Trigger factor is a bacterial chaperone that helps newly made proteins fold. Our target is its FKBP-type PPIase domain from Borrelia turicatae, and the site of interest is a stretch of beta strand, mixing charged and hydrophobic side chains, together with nearby loops.

Target sequence: GSIVRVDFVELDDSLSEILTTKRQDFVFTVGESNNYYGFDNDIIGMKKDEEKIVEKNYGMDYKFSELANSFKRLKISLKDIKRRDIP

The binder is a 122-residue nanobody with this starting sequence: EVQLVESGGGLVQPGGSLRLSCAASGFTFRLSRMGWFRQAPGQEREFVALIGEGGGGTDYEDSAKGRFTISRDNAKNTVYLQMNSLKPEDTGVYFCAAVVRGSSPGTYKLYWGQGTQVTVSS

Folding the sequences together gives this model.
Amino acid sequence: GSIVRVDFVELDDSLSEILTTKRQDFVFTVGESNNYYGFDNDIIGMKKDEEKIVEKNYGMDYKFSELANSFKRLKISLKDIKRRDIP
Amino acid sequence: EVQLVESGGGLVQPGGSLRLSCAASGFTFRLSRMGWFRQAPGQEREFVALIGEGGGGTDYEDSAKGRFTISRDNAKNTVYLQMNSLKPEDTGVYFCAAVVRGSSPGTYKLYWGQGTQVTVSS
Repeated sequence: GSIVRVDFVELDDSLSEILTTKRQDFVFTVGESNNYYGFDNDIIGMKKDEEKIVEKNYGMDYKFSELANSFKRLKISLKDIKRRDIP
Repeated sequence: EVQLVESGGGLVQPGGSLRLSCAASGFTFRLSRMGWFRQAPGQEREFVALIGEGGGGTDYEDSAKGRFTISRDNAKNTVYLQMNSLKPEDTGVYFCAAVVRGSSPGTYKLYWGQGTQVTVSS
């Protein structure tokens, strides 16, 4: 998978940022992380500088109990994409 | 292609009023949430006001409550921000925002206009 750098934050119902949840310059390899929010698939196809809002419903058996039985709205900003396999 | 074009900014004295307009095209306007955000120099873009698809569900940042009114005209694909009792701290570039349904359920694309300058100065 590609190495990506993203900013993300939870949004309330008015789309205001919930600042305690804001993360900037988060770097990971798509498909390799145990992502807390589980948004790896949501960033597939995003372009650099694109912003996406993703609404997620977490079931009662979600692996991070802080999110279980909850609804979250995330704003994700793709800052950079780097190819992993350089010849 | 999505386009958002703001207008109505300018220089105004404290206590004055401005009406911002944002003309939208390239998406189904009536099915989108619309909003206004502002950015002062050296600051992050900050929420100002938001309006739901049917014109209900308005929301405002705390300092705008009672002074600003967001509205929309779905026949004209236009969102407005009426700004009264303006203060120097309202100075900034005001951006129109559109929250447009994405291709996957529960996803949305966020589009921005180019911005219109509002300057409140004596």

All structures and outcomes here are computed predictions, so real binding may differ. Residues are numbered sequentially along each chain, without an antibody numbering scheme. Each mutant is made from, and compared with, the working design, meaning the best one so far. At first that is the starting nanobody, which has no reliable predicted position on the target.

## Mutant 1: Y108I and L110E

Q: Would swapping the working design for the Y108I, L110E mutant improve our binder?

A: No, the prediction is a setback. In CDR3, the binder's third antigen-binding loop, an aromatic ring becomes a branched hydrocarbon and a leucine becomes an acid. Neither design docks convincingly, so contacts cannot explain the loss.

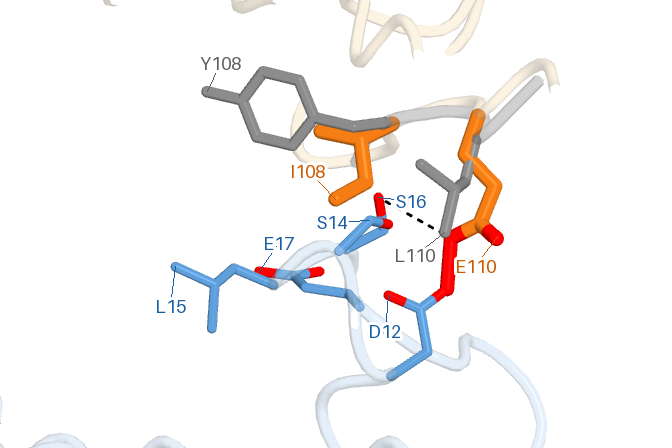
Y108I and L110E, with the old binder overlaid on the new pose, showing old side chains in gray, new ones in orange and target residues, including Ser14, Leu15 and Ser16, in blue. Only one of the repeated predictions is pictured each time, with dashes for its possible hydrogen bonds; a bond that most other predictions lack is treated as absent in the text.

## Mutant 2: V100I

Q: What is the expected binding outcome of V100I?

A: Likely impaired relative to the working design. The edit adds one carbon to a hydrophobic CDR3 side chain. The binder's placement is uncertain before and after, leaving the cause open.

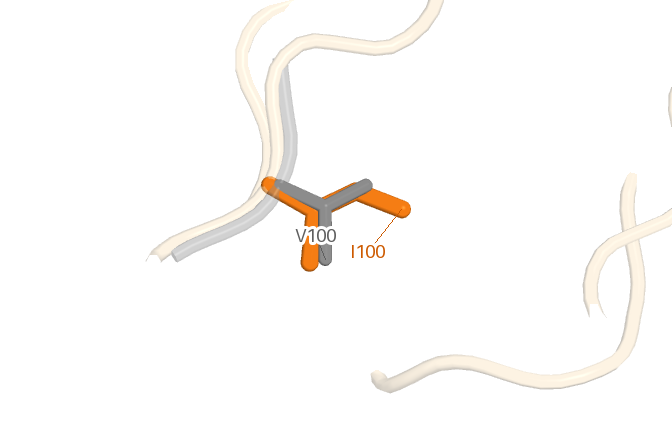
V100I in close-up, with no target residue near enough to draw.

## Mutant 3: R33Y

Q: Is binding better after R33Y, or not?

A: It's predicted to be worse. Binder Arg33, in CDR1, trades its positive charge for a neutral aromatic ring, and there is still no dependable interface to interpret.

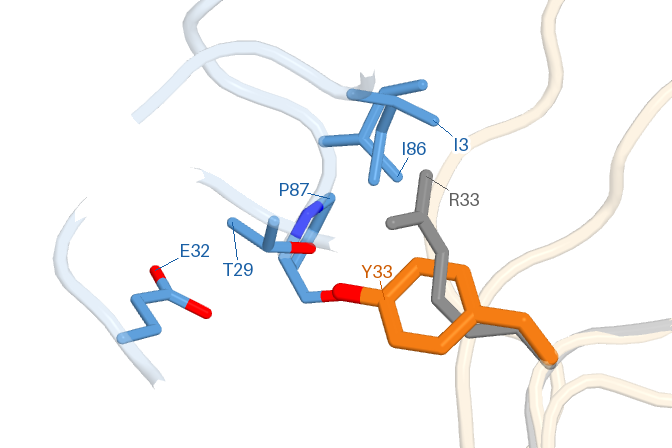
R33Y with target residues including Ile3, Thr29 and Glu32, the old binder overlaid on the new pose.

## Mutant 4: T107M and Y108V

Q: Should the pairing of T107M and Y108V be avoided?

A: Yes, predicted binding drops. These CDR3 neighbors both lose their hydroxyl groups, becoming a flexible methionine and a small valine. The greasier pair does not settle the binder onto the target.

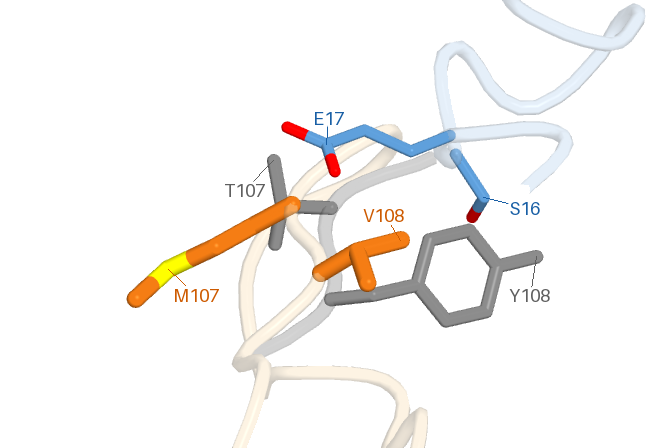
T107M and Y108V with target Ser16 and Glu17, the old binder overlaid on the new pose.

## Mutant 5: G106Y and Y108F

Q: Would moving to G106Y with Y108F improve on the working design?

A: No, this is a computed step backward. CDR3 gains a bulky ring in place of flexible Gly106, while Tyr108 loses only its hydroxyl. Docking stays doubtful, and either edit could be responsible.

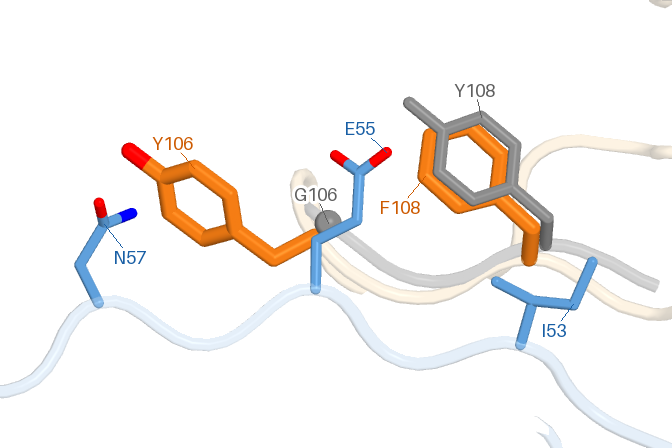
G106Y and Y108F with target Ile53, Glu55 and Asn57.

## Mutant 6: S32Y and K109Y

Q: How are S32Y and K109Y together expected to affect binding?

A: They likely impair it. Tyrosines replace a small serine in CDR1 and a positively charged lysine in CDR3. No trustworthy pose emerges, and the pair cannot tell us what either tyrosine would do alone.

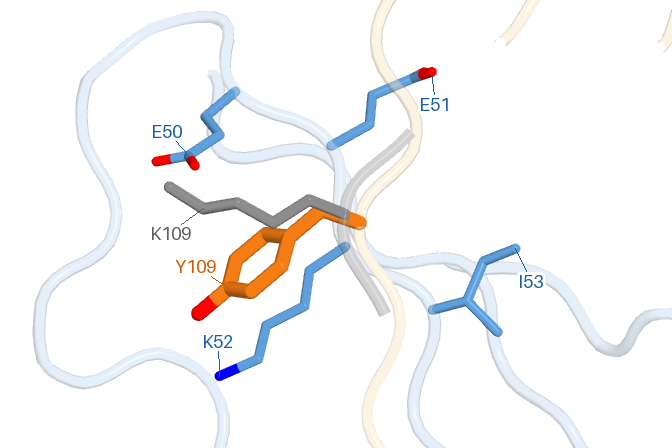
K109Y with target Glu50, Glu51, Lys52 and Ile53.

## Mutant 7: L50I and Y108K

Q: Is binding better after L50I and Y108K?

A: No, it's modelled as worse. The first edit shifts a side-chain branch in CDR2, and the second replaces a CDR3 ring with a positive charge. The complex remains too uncertain to say why this hurts.

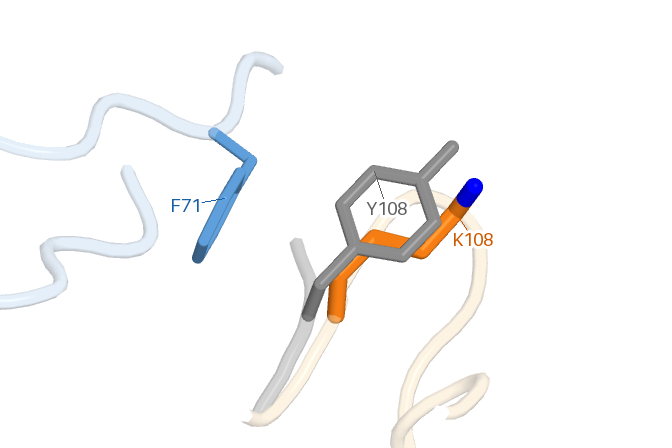
Y108K with target Phe71, the old binder overlaid on the new pose.

## Mutant 8: Y108R

Q: Should Y108R be avoided?

A: Yes, binding is expected to fall. Binder Tyr108 changes alone this time, so tyrosine is favored over arginine here, though without a credible pose we cannot see why. The starting sequence remains the working design.

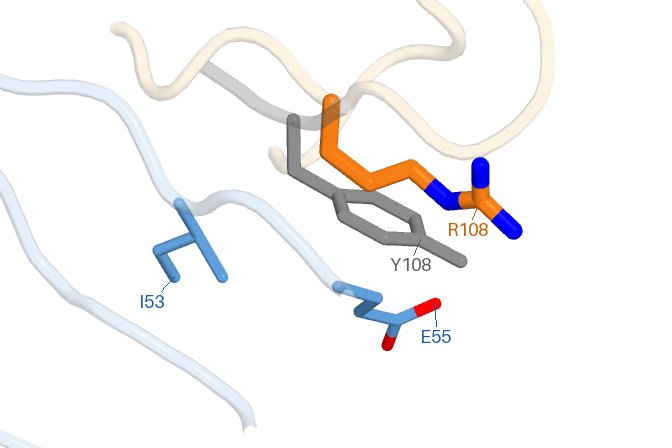
Y108R with target Ile53 and Glu55.

## Mutant 9: K109L

Q: Would swapping the working design for K109L improve our binder?

A: Yes, a large predicted improvement, and K109L is carried forward. The nanobody now takes a well-defined position, with CDR3 Leu109 resting against target Lys52. A plausible reading is that the old lysine was repelled by Lys52, whereas leucine carries no charge and can lie along that residue's hydrocarbon stem.

On either side, binder Tyr108 and Leu110 form backbone hydrogen bonds with the backbones of target Ile53 and Glu51, respectively. CDR3 thus runs alongside the target strand, much as neighboring strands pair in a beta sheet.

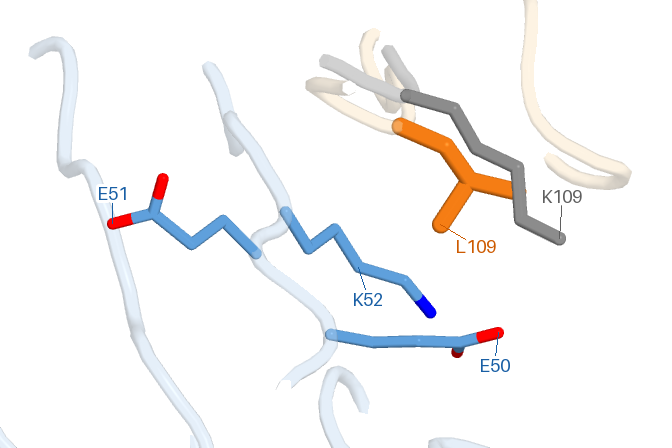
K109L with target Glu50, Glu51 and Lys52.

## Mutant 10: V99I

Q: What is the expected outcome of V99I against the new working design?

A: Binding is likely impaired. In CDR3, Val99 just grazes target Leu15 and Ile53. Isoleucine presses more fully against Leu15 but loses the touch on Ile53, suggesting that the smaller valine fits better between these two hydrophobic residues.

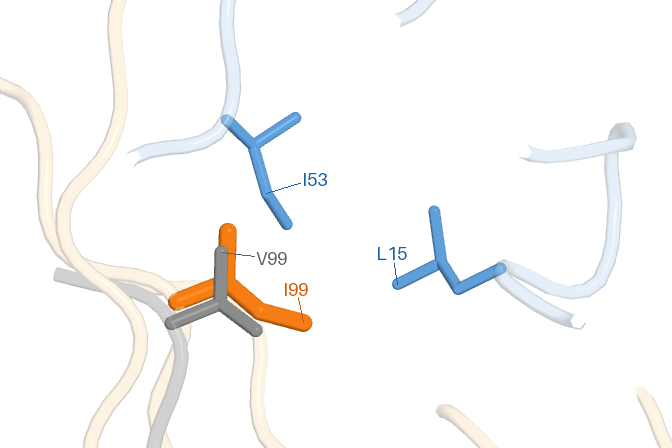
V99I with target Leu15 and Ile53.

## Mutant 11: T107V and Y108N

Q: Is binding better after T107V and Y108N, or not?

A: It's worse in the prediction. In the working design, binder Thr107 leans on target Val54, while Tyr108 lies against target Ile53 and Glu55 and makes its backbone bond to Ile53. The mutant no longer docks reliably. Valine is close to threonine in shape, so losing the broad tyrosine ring seems the likelier cause, but the edits are not tested separately.

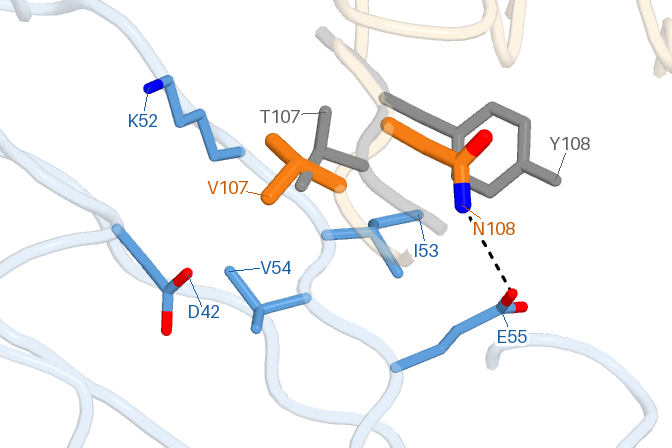
T107V and Y108N with target residues including Ile53, Val54 and Glu55.

## Mutant 12: L110E

Q: Should L110E be avoided?

A: Yes, predicted binding drops sharply. Binder Leu110 nestles against target Glu51 and Ile53 while bonding to the Glu51 backbone, and with glutamate the defined pose is lost. The edit probably costs twice, removing hydrophobic contact with Ile53 and placing a negative charge beside Glu51.

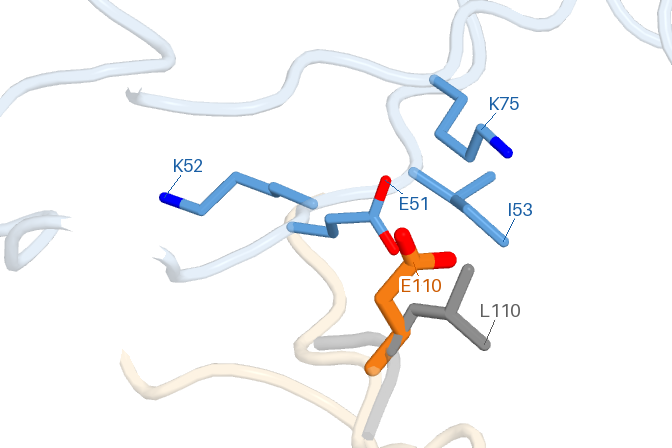
L110E overlaid on the earlier design's pose, with target Glu51, Lys52, Ile53 and Lys75.

## Mutant 13: L50N

Q: Would trading the working design for L50N be an improvement?

A: No, it's a major computed setback. Binder Leu50, in CDR2, meets target Leu15, and with asparagine the binder's placement becomes uncertain. A polar amide is a poor partner for leucine, so this hydrophobic contact appears to be an important support outside CDR3.

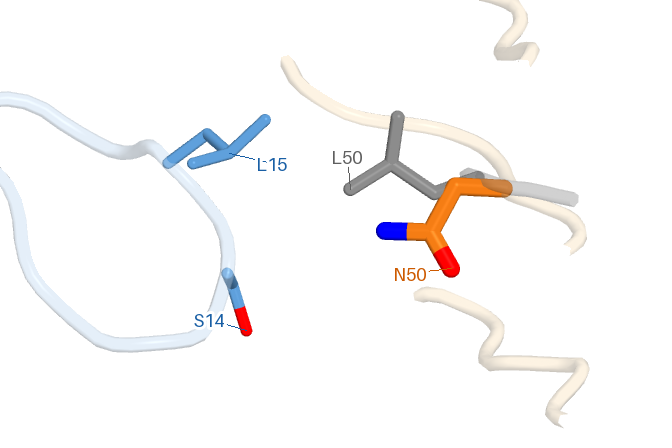
L50N with target Ser14 and Leu15.

## Mutant 14: L110F

Q: What binding outcome should we expect from L110F?

A: Likely severely impaired. Where binder Leu110 fits against target Glu51 and Ile53, phenylalanine leaves no convincing complex. Being hydrophobic is apparently not enough here. The larger, rigid ring may crowd this spot and disturb the backbone bond to Glu51.

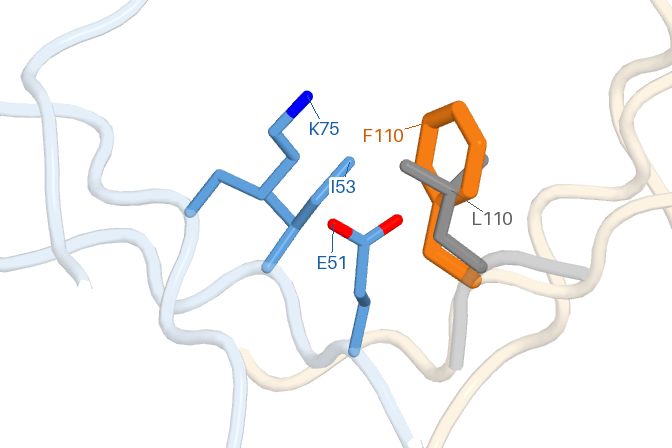
L110F with target Glu51, Ile53 and Lys75.

## Mutant 15: G52N and G55S

Q: Is binding better after G52N and G55S?

A: Not better; it's predicted to be about the same, so neither edit is kept. These CDR2 positions make no consistent contact with the target, either as glycines or with small polar side chains, which probably explains the indifference.

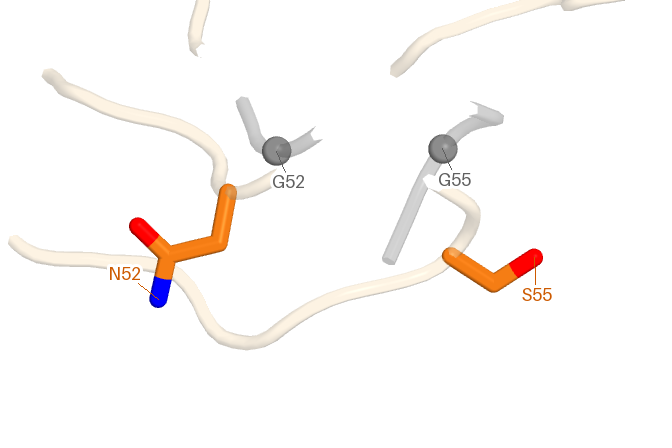
G52N and G55S, with no target residue close enough to appear.

## Mutant 16: T107I and L110R

Q: Should T107I with L110R be avoided?

A: Yes, modelled binding falls steeply. The working design sets Thr107 against target Val54 and Leu110 against target Glu51 and Ile53, but the mutant cannot be placed with confidence. Arginine might attract Glu51, yet it is long and charged, and target Lys75 is nearby. The glutamate and phenylalanine results point toward the loss of leucine's fit, although T107I may contribute.

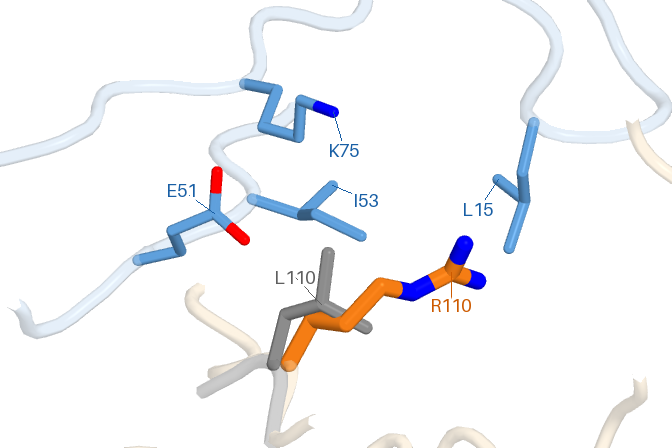
L110R overlaid on the earlier design's pose, with target Leu15, Glu51, Ile53 and Lys75.

## Mutant 17: L109R

Q: Would swapping the working design for L109R improve our binder?

A: No, a setback is predicted. Binder Arg109 gains a salt bridge to target Glu50, but it also brings a positive charge close to target Lys52, where leucine simply packs. Repulsion and lost packing probably outweigh the new bridge, in keeping with the poor showing of the original lysine.

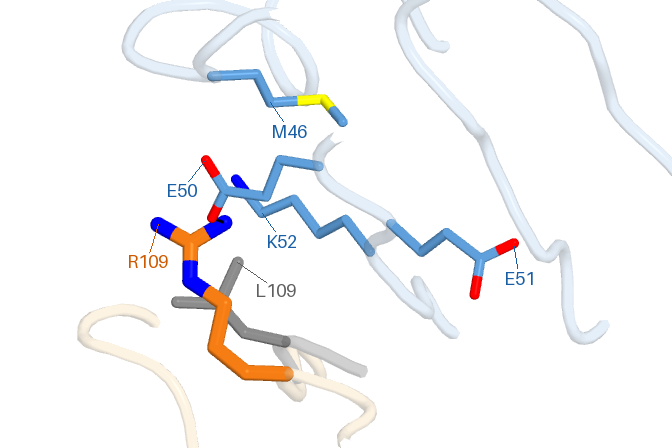
L109R with target Met46, Glu50, Glu51 and Lys52.

## Mutant 18: G55A and L109W

Q: What is the expected binding outcome of G55A with L109W?

A: Likely much improved, and both edits join the working design. Where binder Leu109 rests only on target Lys52, Trp109 spreads across Met46, Glu50 and Lys52. Its broad, uncharged ring is well suited to covering a methionine and the stems of charged side chains. Ala55 in CDR2, like the glycine before it, has no lasting target contact. Tryptophan is therefore the likelier source of the gain, though no mutant isolates it.

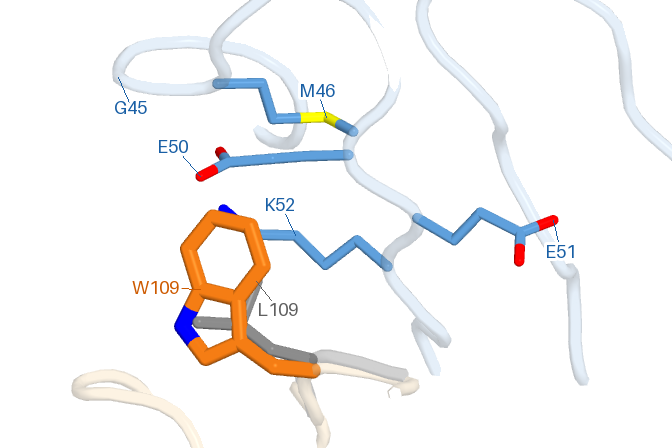
L109W with target Gly45, Met46, Glu50, Glu51 and Lys52.

## The resulting design

The best design overall is mutant 18, which differs from the start by G55A and K109W. It is predicted to bind far better than the starting nanobody, with a confidently modelled interface.

Final sequence: EVQLVESGGGLVQPGGSLRLSCAASGFTFRLSRMGWFRQAPGQEREFVALIGEGAGGTDYEDSAKGRFTISRDNAKNTVYLQMNSLKPEDTGVYFCAAVVRGSSPGTYWLYWGQGTQVTVSS

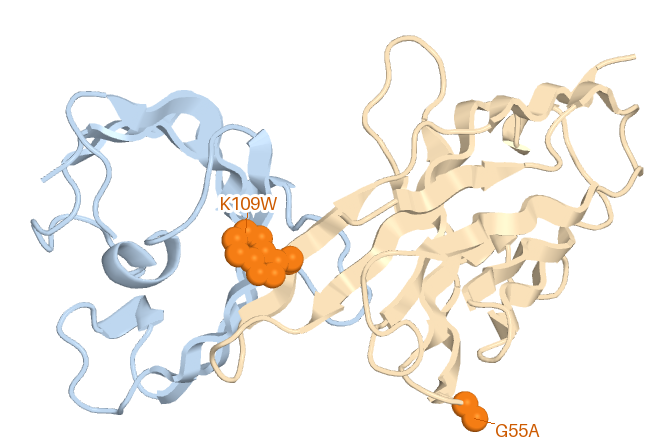
The whole final complex, with the target in pale blue, the binder in pale orange and the side chains changed by G55A and K109W as orange spheres.

## What this target wants

The predictions favor a CDR3 that pairs with the target strand, with backbone hydrogen bonds from binder Gly106, Tyr108 and Leu110 to target Glu55, Ile53 and Glu51, respectively. Along that stretch, they favor an uncharged, hydrophobic side chain at binder position 109, with tryptophan in the best design, and leucine at 110. Tyr108 and Thr107 are worth keeping for their contacts with target Ile53, Glu55 and Val54, although that evidence comes mostly from paired edits.

Around this core, binder Val99 meets target Ile53, and Leu50 supplies a hydrophobic partner for target Leu15. The final model also has contacts that no edit tests: binder Phe47 and Asp59 engage target Ser14, binder Glu44 forms a salt bridge with target Lys22, and binder Trp112 hydrogen-bonds to target Glu51.

In the binder, the predictions argue against a positive charge at 109, a charge or a bulky ring at 110, a polar residue such as asparagine at 50, and the extra bulk of isoleucine at 99. For all the charges on this site, what they favor most is closely fitted, uncharged packing around a paired backbone.